The binding site on this bacterial ubiquitin Mut7-C domain-containing protein posed a mixed chemical problem. Aromatic and aliphatic side chains lay among charged residues and backbone groups, so a binder had to cover nonpolar surface while satisfying the polar atoms beside it. All structures and binding effects were computed rather than measured, with candidates compared by a model's score for the interface.

Target sequence: MQIFLKSGGNLRAMLKPDVDYYTRKIEFDGQQTISEILKAISIDSRYVAFIYVDGKVKDFSYVPSDGQTITLQPPVSGG

Starting nanobody: DVQLVESGGGLVQPGGSLRLSCAASESLRSLINVAWYRQGPGEQRELVAVIALNGQTEYADSVKGRFTISRDNAKNMVYLLMSNLRPEDTAVYYCNRLGQRPWGQGTQVTVSS

This is the structural model for those sequences.
């Protein structure tokens, strides 16, 4: 399974994008929550204010499907 | 660590309004988000609304235009104003840090038909 994590702002540097300026590809076996994925790449949930999939707000217990893009918004993203 | 305590639930007629309250045990300024959820009988808990520290909000499609989340950092309170209530809004409502433990006991909202 693979997903794409996308973020700007202060969170972008911690994300370490590798497929484009804003986006990191994450590969893993089985199903994992957003919380588990972030822990595996050492991103603390305290830096994430909103989680979006297909323009819909999700929470840390959401389990992505293969190929999804997950947008993470930090607390002060442009506001 | 941070306790979030829900209150303000009750019995309301269809089309009515109700405001739920979420009291935080610590300063809301340390919480980057607070969310409201609901869980109807036999249903999974669903995310209803989120408010970030900067006041930005997001809503589930099922409640857009009817529900308003707000925060008052001075009072350490987050609110959910529910308008035009429907029987389908009957649920236990929870405030929470976007799906992170612990969960409170919730507050029951019953919309009678």
């Amino acid at each position: 399974m693979q997903i794409f994590l996308k973020s700007g702002g202060n969170l972008r540097a911690m994300l370490k994008p590798d497929v484009d300026y804003y986006t990191r590809k994450i590969e893993f076996d089985g199903q994992q929550t957003i919380s588990e994925i972030l822990k595996a790449i050492s991103i603390d949930s305290r830096y994430v204010a909103f989680i979006y999939v297909d323009g819909k707000v999700k929470d840390f217990s959401y389990v992505p499907s293969d190929g999804q893009t997950i947008t993470l918004q930090p607390p002060v993203s442009g506001g | 660590d941070v306790q979030l305590v829900e209150s303000g639930g009750g019995l309301v007629q269809p089309g009515g309004s109700l405001r739920l309250s979420c009291a935080a045990s610590e300063s809301l300024r340390s919480l980057i988000n607070v969310a409201w959820y609901r869980q109807g009988p036999g249903e999974q808990r669903e995310l209803v609304a989120v408010i970030a520290l900067n006041g930005q909000t997001e809503y589930a499609d099922s409640v857009k235009g009817r529900f308003t989340i707000s925060r008052d950092n001075a009072k350490n309170m987050v609110y959910l104003l529910m308008s035009n209530l429907r029987p389908e809004d009957t649920a236990v409502y929870y405030c929470n840090r976007l799906g992170q433990r612990p969960w409170g006991q919730g507050t029951q909202v019953t919309v009678s038909s």

Numbering is sequential along each chain, not by an antibody scheme, and residues belong to the binder unless assigned to the target. Each candidate was made from the parent sequence, the best design up to that point, and only a superior candidate replaced it.

## Candidate 1: N33S

Asn33 in CDR1 hydrogen-bonded to the target backbone at Val48 and Ala49. N33S outperformed the starting design in silico and was carried forward. Serine kept only the bond to target Ala49, suggesting that a compact fit mattered more than an additional hydrogen bond.

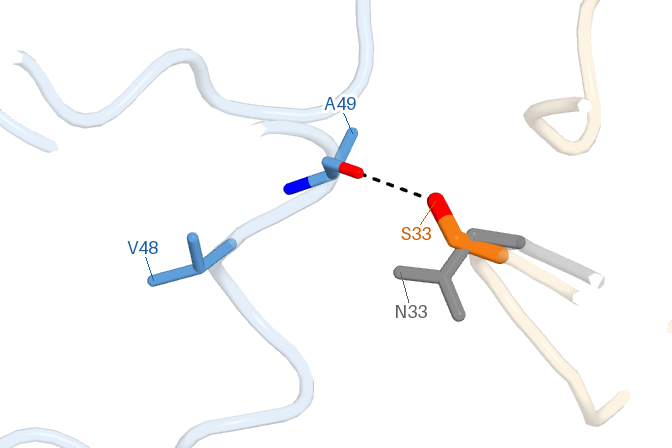
N33S beside target Val48 and Ala49, with the old side chain gray, the new one orange and target residues blue. The close-ups each come from a single predicted structure, whose polar contacts are dashed; the description keeps to bonds found in a majority of the models.

## Candidate 2: N54D

Asn54 in CDR2 grazed target Val76 and Gly78. By the score, N54D was inferior to the parent sequence. Aspartate rested against target Val76, a nonpolar neighbor that probably offered little compensation for partly desolvating a charge.

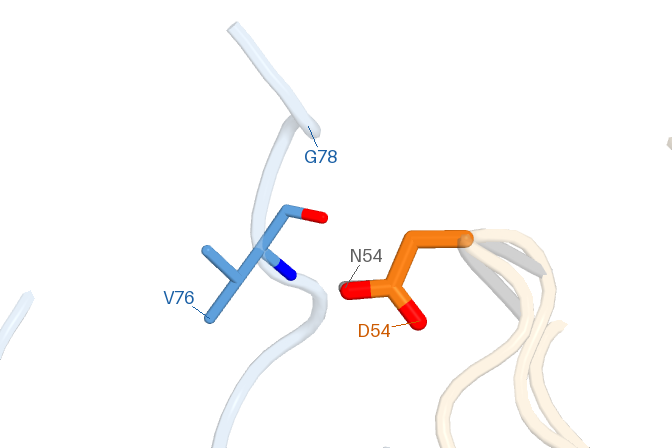
N54D with target Val76 and Gly78.

## Candidate 3: L53F+G99D

Leu53 in CDR2 had no consistent partner, and Gly99 in CDR3 brushed target Asp59 and Ser61. L53F+G99D underperformed severely in silico. Phe53 reached target Pro75 and Asp99 met target Phe60, which lost its backbone hydrogen bond with binder Leu98 and its contact with binder Gln100. Disturbance of CDR3 was a plausible cause, although neither substitution was isolated.

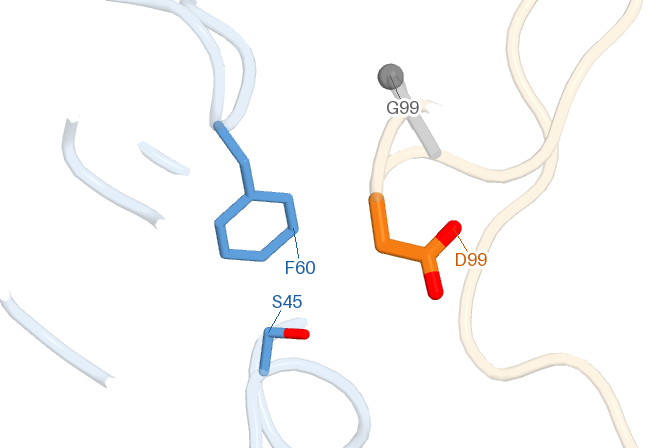
G99D near target Ser45 and Phe60, with the old binder laid onto the new pose.

## Candidate 4: I32V+L98M

Ile32 in CDR1 touched target Arg46, Ala49 and Pro75. Leu98 in CDR3 lay against target Asp59 and Phe60, sharing a backbone hydrogen bond with the latter. I32V+L98M was superior by the score and became the parent sequence. Both positions kept their partners, so the contacts did not explain the gain.

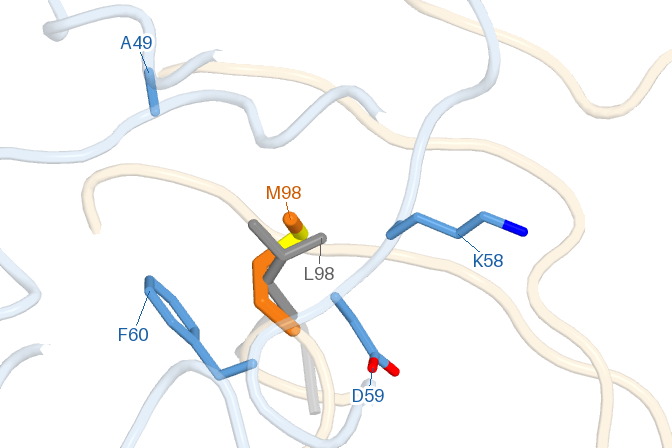
L98M with target Ala49, Lys58, Asp59 and Phe60.

## Candidate 5: A52Q

A52Q enlarged a CDR2 alanine that sat against target Phe50. It underperformed in silico. Glutamine kept that contact, reached target Ala49 and hydrogen-bonded to the backbone of target Val76, which binder Asn54 now also contacted. Confining a long polar side chain may have cost more than these additions returned.

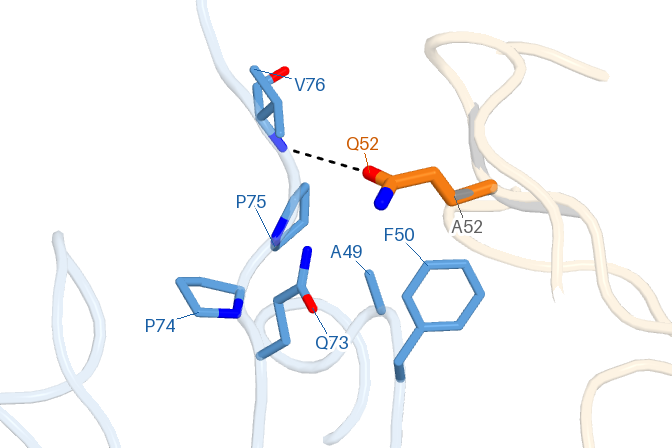
A52Q amid target Ala49, Phe50 and Gln73 through Val76.

## Candidate 6: M98N

M98N replaced the methionine lying against target Asp59 and Phe60. The candidate was far inferior by the score. Asparagine preserved both contacts and the backbone bond, so the penalty may have come from burying a short, polar amide without suitable partners.

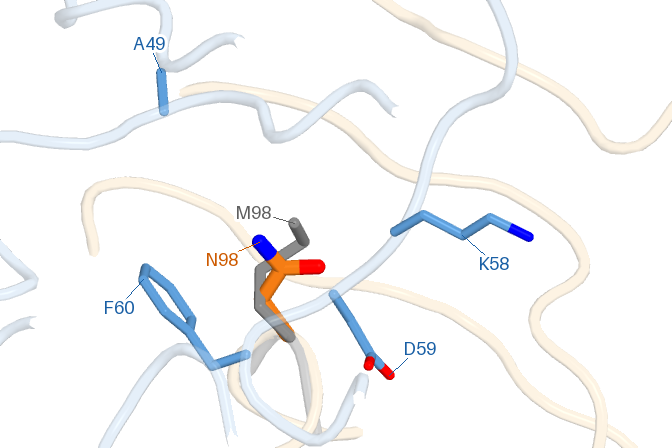
M98N with target Ala49, Lys58, Asp59 and Phe60.

## Candidate 7: S33Y

Ser33 touched target Ala49 and hydrogen-bonded to its backbone. In silico, S33Y underperformed by a wide margin. The complex could not be modelled reliably, but a ring was probably too bulky so close to the target backbone.

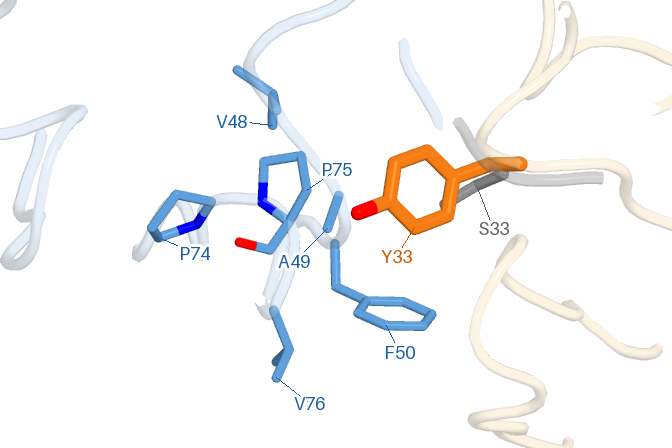
S33Y with target Val48 through Phe50 and Pro74 through Val76.

## Candidate 8: M98L

M98L restored leucine where methionine contacted target Asp59 and Phe60. It roughly matched the parent sequence by the score, and Met98 stayed. Leucine made the same contacts, while Gln100 gained a hydrogen bond to target Ser45. The tie pointed to I32V as the likely source of the gain in candidate 4.

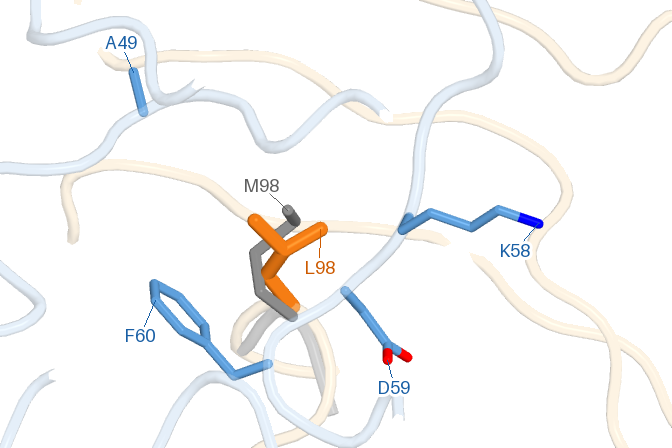
M98L with target Ala49, Lys58, Asp59 and Phe60.

## Candidate 9: V50M+R97T

Val50 in CDR2 rested on target Phe50, and Arg97 in CDR3 skimmed target Phe60. V50M+R97T proved greatly inferior by the score. Met50 additionally reached target Val57, Thr97 had no lasting contact, and Gln100 bonded to target Ser45. Crowding by methionine was possible, but could not be separated from an effect of threonine.

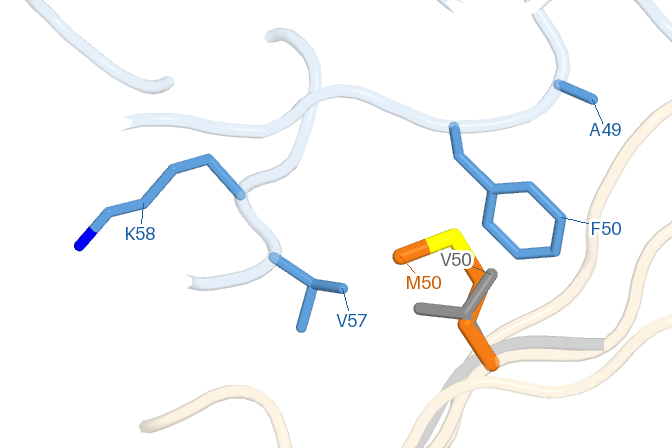
V50M with target Ala49, Phe50, Val57 and Lys58.

## Candidate 10: R97F+M98F

Arg97 lay at the fringe of target Phe60, while Met98 contacted target Asp59 and Phe60. R97F+M98F underperformed heavily in silico. Phe97 found no stable partner, whereas Phe98 added target Phe50, Ile51, Val57 and Lys58. Gln100 bonded to target Ser45, but Val32 lost target Ala49 and Pro75. Either ring might have shifted the binder at the expense of CDR1.

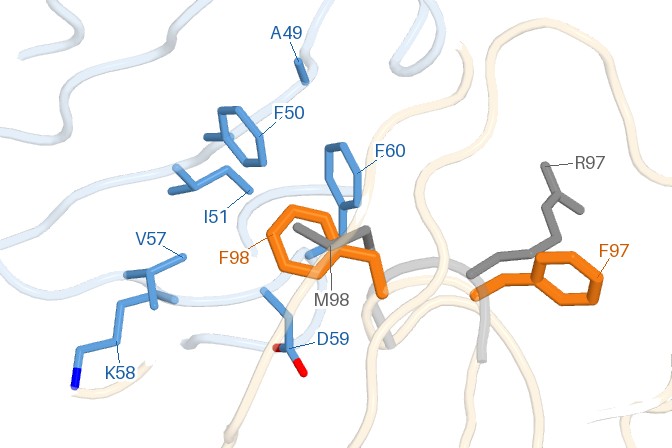
R97F+M98F with target Ala49 through Ile51 and Val57 through Phe60.

## Candidate 11: M98L+G99T

M98L+G99T changed the methionine against target Asp59 and Phe60 and the glycine near target Asp59 and Ser61. By the score, it was far inferior. Leu98 preserved the existing contacts, while Thr99 met target Phe60 and Gln100 lost it. Because M98L alone had been neutral, G99T was the likely cause, perhaps by reshaping the loop.

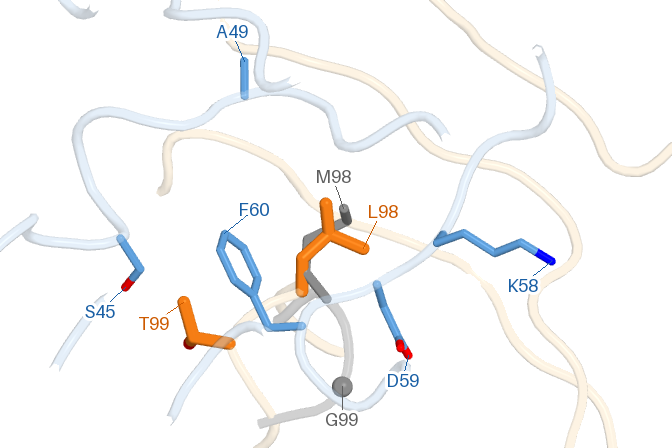
M98L+G99T with target Ser45, Ala49 and Lys58 through Phe60.

## Candidate 12: V32Y+G99L

Val32 touched target Arg46, Ala49 and Pro75, and Gly99 lightly contacted target Asp59 and Ser61. V32Y+G99L greatly underperformed the parent sequence in silico. Tyr32 contacted only target Ser45 and Arg46, and Leu99 took the place of Gln100 against target Phe60. Gln56 lost its hydrogen bond to target Gln73 and Glu58 lost target Val57, suggesting that the added bulk disturbed the wider interface.

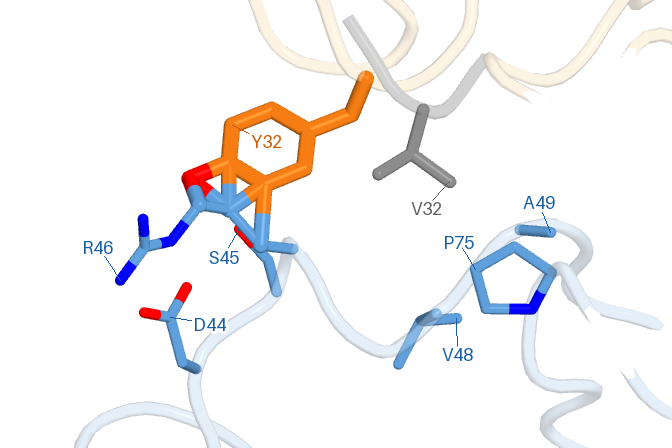
V32Y with target Asp44 through Arg46, Val48, Ala49 and Pro75.

## Candidate 13: M98V

M98V shortened the side chain facing target Asp59 and Phe60. The result was far inferior by the score, and no dependable binding geometry emerged. Valine branches next to the backbone and may have lacked the necessary reach or strained the loop.

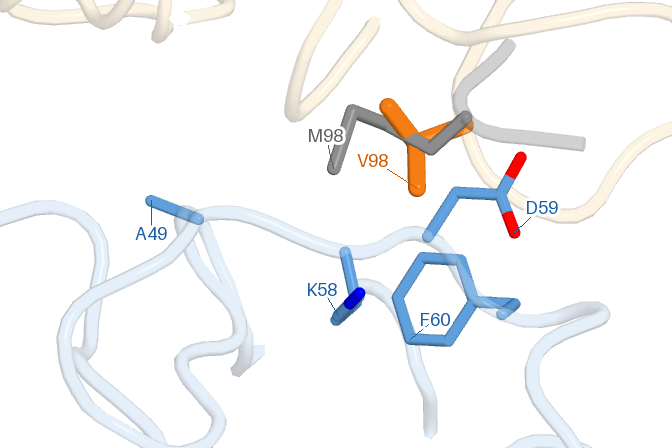
M98V laid onto the earlier design's pose, with target Ala49 and Lys58 through Phe60.

## Candidate 14: S33T+Y59S

Ser33 touched and hydrogen-bonded to target Ala49, whereas Tyr59 in CDR2 had no regular target partner. S33T+Y59S underperformed in silico. Thr33 kept the bond but lost the packing, Ser59 remained unengaged, and Val50 gained target Val57. Either the extra methyl group or lost support within the nanobody could have been responsible.

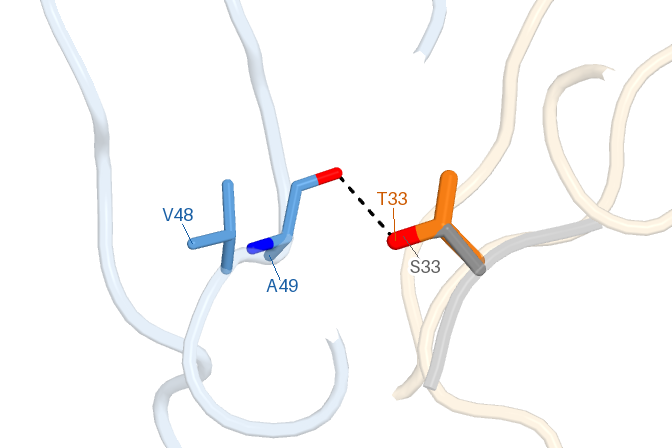
S33T with target Val48 and Ala49.

## Candidate 15: G99N

G99N added a side chain where glycine only grazed target Asp59 and Ser61. It underperformed sharply in silico, even though asparagine contacted and hydrogen-bonded to both. Every replacement of Gly99 had accompanied a large loss, suggesting that the loop needed glycine's small size or backbone freedom.

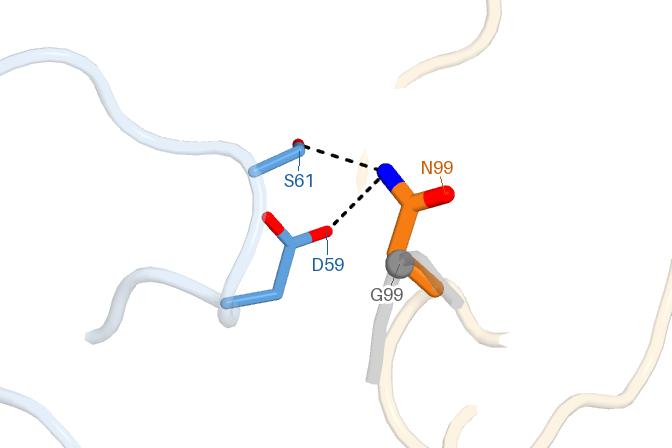
G99N with target Asp59 and Ser61.

## Candidate 16: R97V

R97V removed an arginine in marginal contact with target Phe60. The candidate was comparable by the score and was not adopted. Val97 had no persistent partner, framework Leu47 moved from target Val57 to target Asp59, and Gln100 bonded to target Ser45. The positive charge thus appeared dispensable.

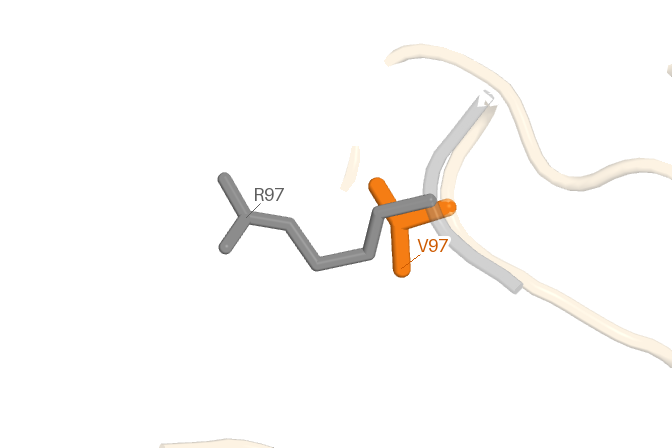
R97V, with no target residue close enough to be drawn.

## Candidate 17: E58A

Glu58 in CDR2 lay against target Phe50, Tyr52 and Val57 and hydrogen-bonded to that tyrosine. E58A outperformed the parent sequence in silico and was retained. Alanine touched all three without the bond, and Asn54 settled against target Val76. Removing a charge from this largely nonpolar patch probably outweighed the lost bond.

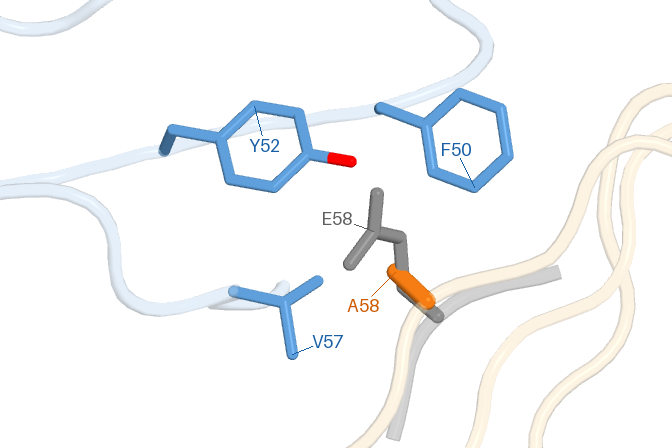
E58A with target Phe50, Tyr52 and Val57.

## Candidate 18: N54G+M98Y

Asn54 now contacted target Val76, and Met98 still faced target Asp59 and Phe60. N54G+M98Y was superior by the score, and both substitutions were kept. Gly54 only brushed target Val76 and Gly78. Tyr98 retained methionine's interactions, added target Phe50, Ile51 and Lys58, and hydrogen-bonded to the backbone of the last two. A ring tipped with a hydroxyl plausibly suited this mixed surface, although the contribution of N54G was not separated.

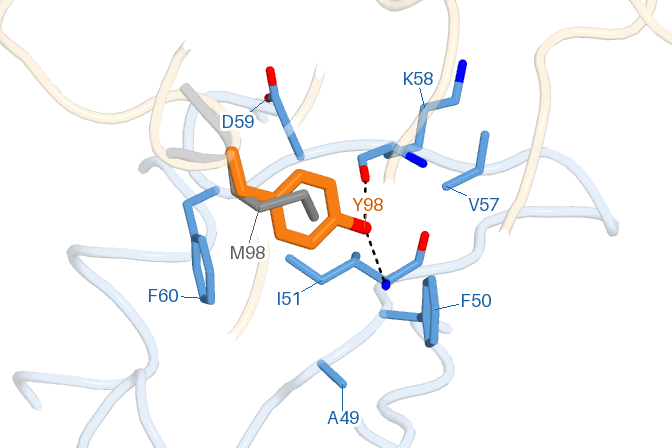
M98Y with target Ala49 through Ile51 and Val57 through Phe60.

## Resulting design and target preferences

Candidate 18 was the best overall. It carried I32V+N33S+N54G+E58A+L98Y, far outperformed the starting nanobody in silico and had a confidently predicted interface.

Final sequence: DVQLVESGGGLVQPGGSLRLSCAASESLRSLVSVAWYRQGPGEQRELVAVIALGGQTAYADSVKGRFTISRDNAKNMVYLLMSNLRPEDTAVYYCNRYGQRPWGQGTQVTVSS

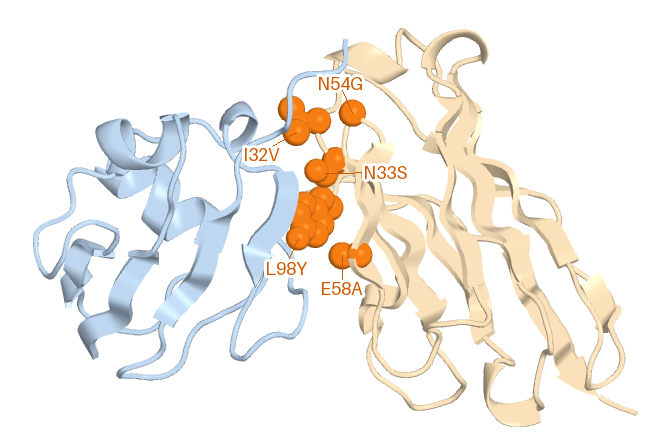
The final complex, with the target pale blue, the binder pale orange and side chains that differ from the start as orange spheres.

The predictions favored compact side chains across much of the interface: Val32 against target Arg46, Ala49 and Pro75, Ser33 bonded to the target backbone, and nonpolar Val50, Ala52 and Ala58 around target Phe50. Framework contacts were retained but never varied, with Tyr37 hydrogen-bonded to target Asp59, Leu47 against target Val57 and Lys58, and Asp61 in a salt bridge with target Lys56.

In CDR3, the predictions favored a sizeable residue at position 98, backbone-bonded to target Phe60 and followed by Gly99. Leucine and methionine served similarly, and tyrosine did better when paired with Gly54. They disfavored asparagine or valine at 98, every side chain tried at 99, bulk at 33, glutamine at 52, and acidic residues at 54 or 58, beside the target's nonpolar surface.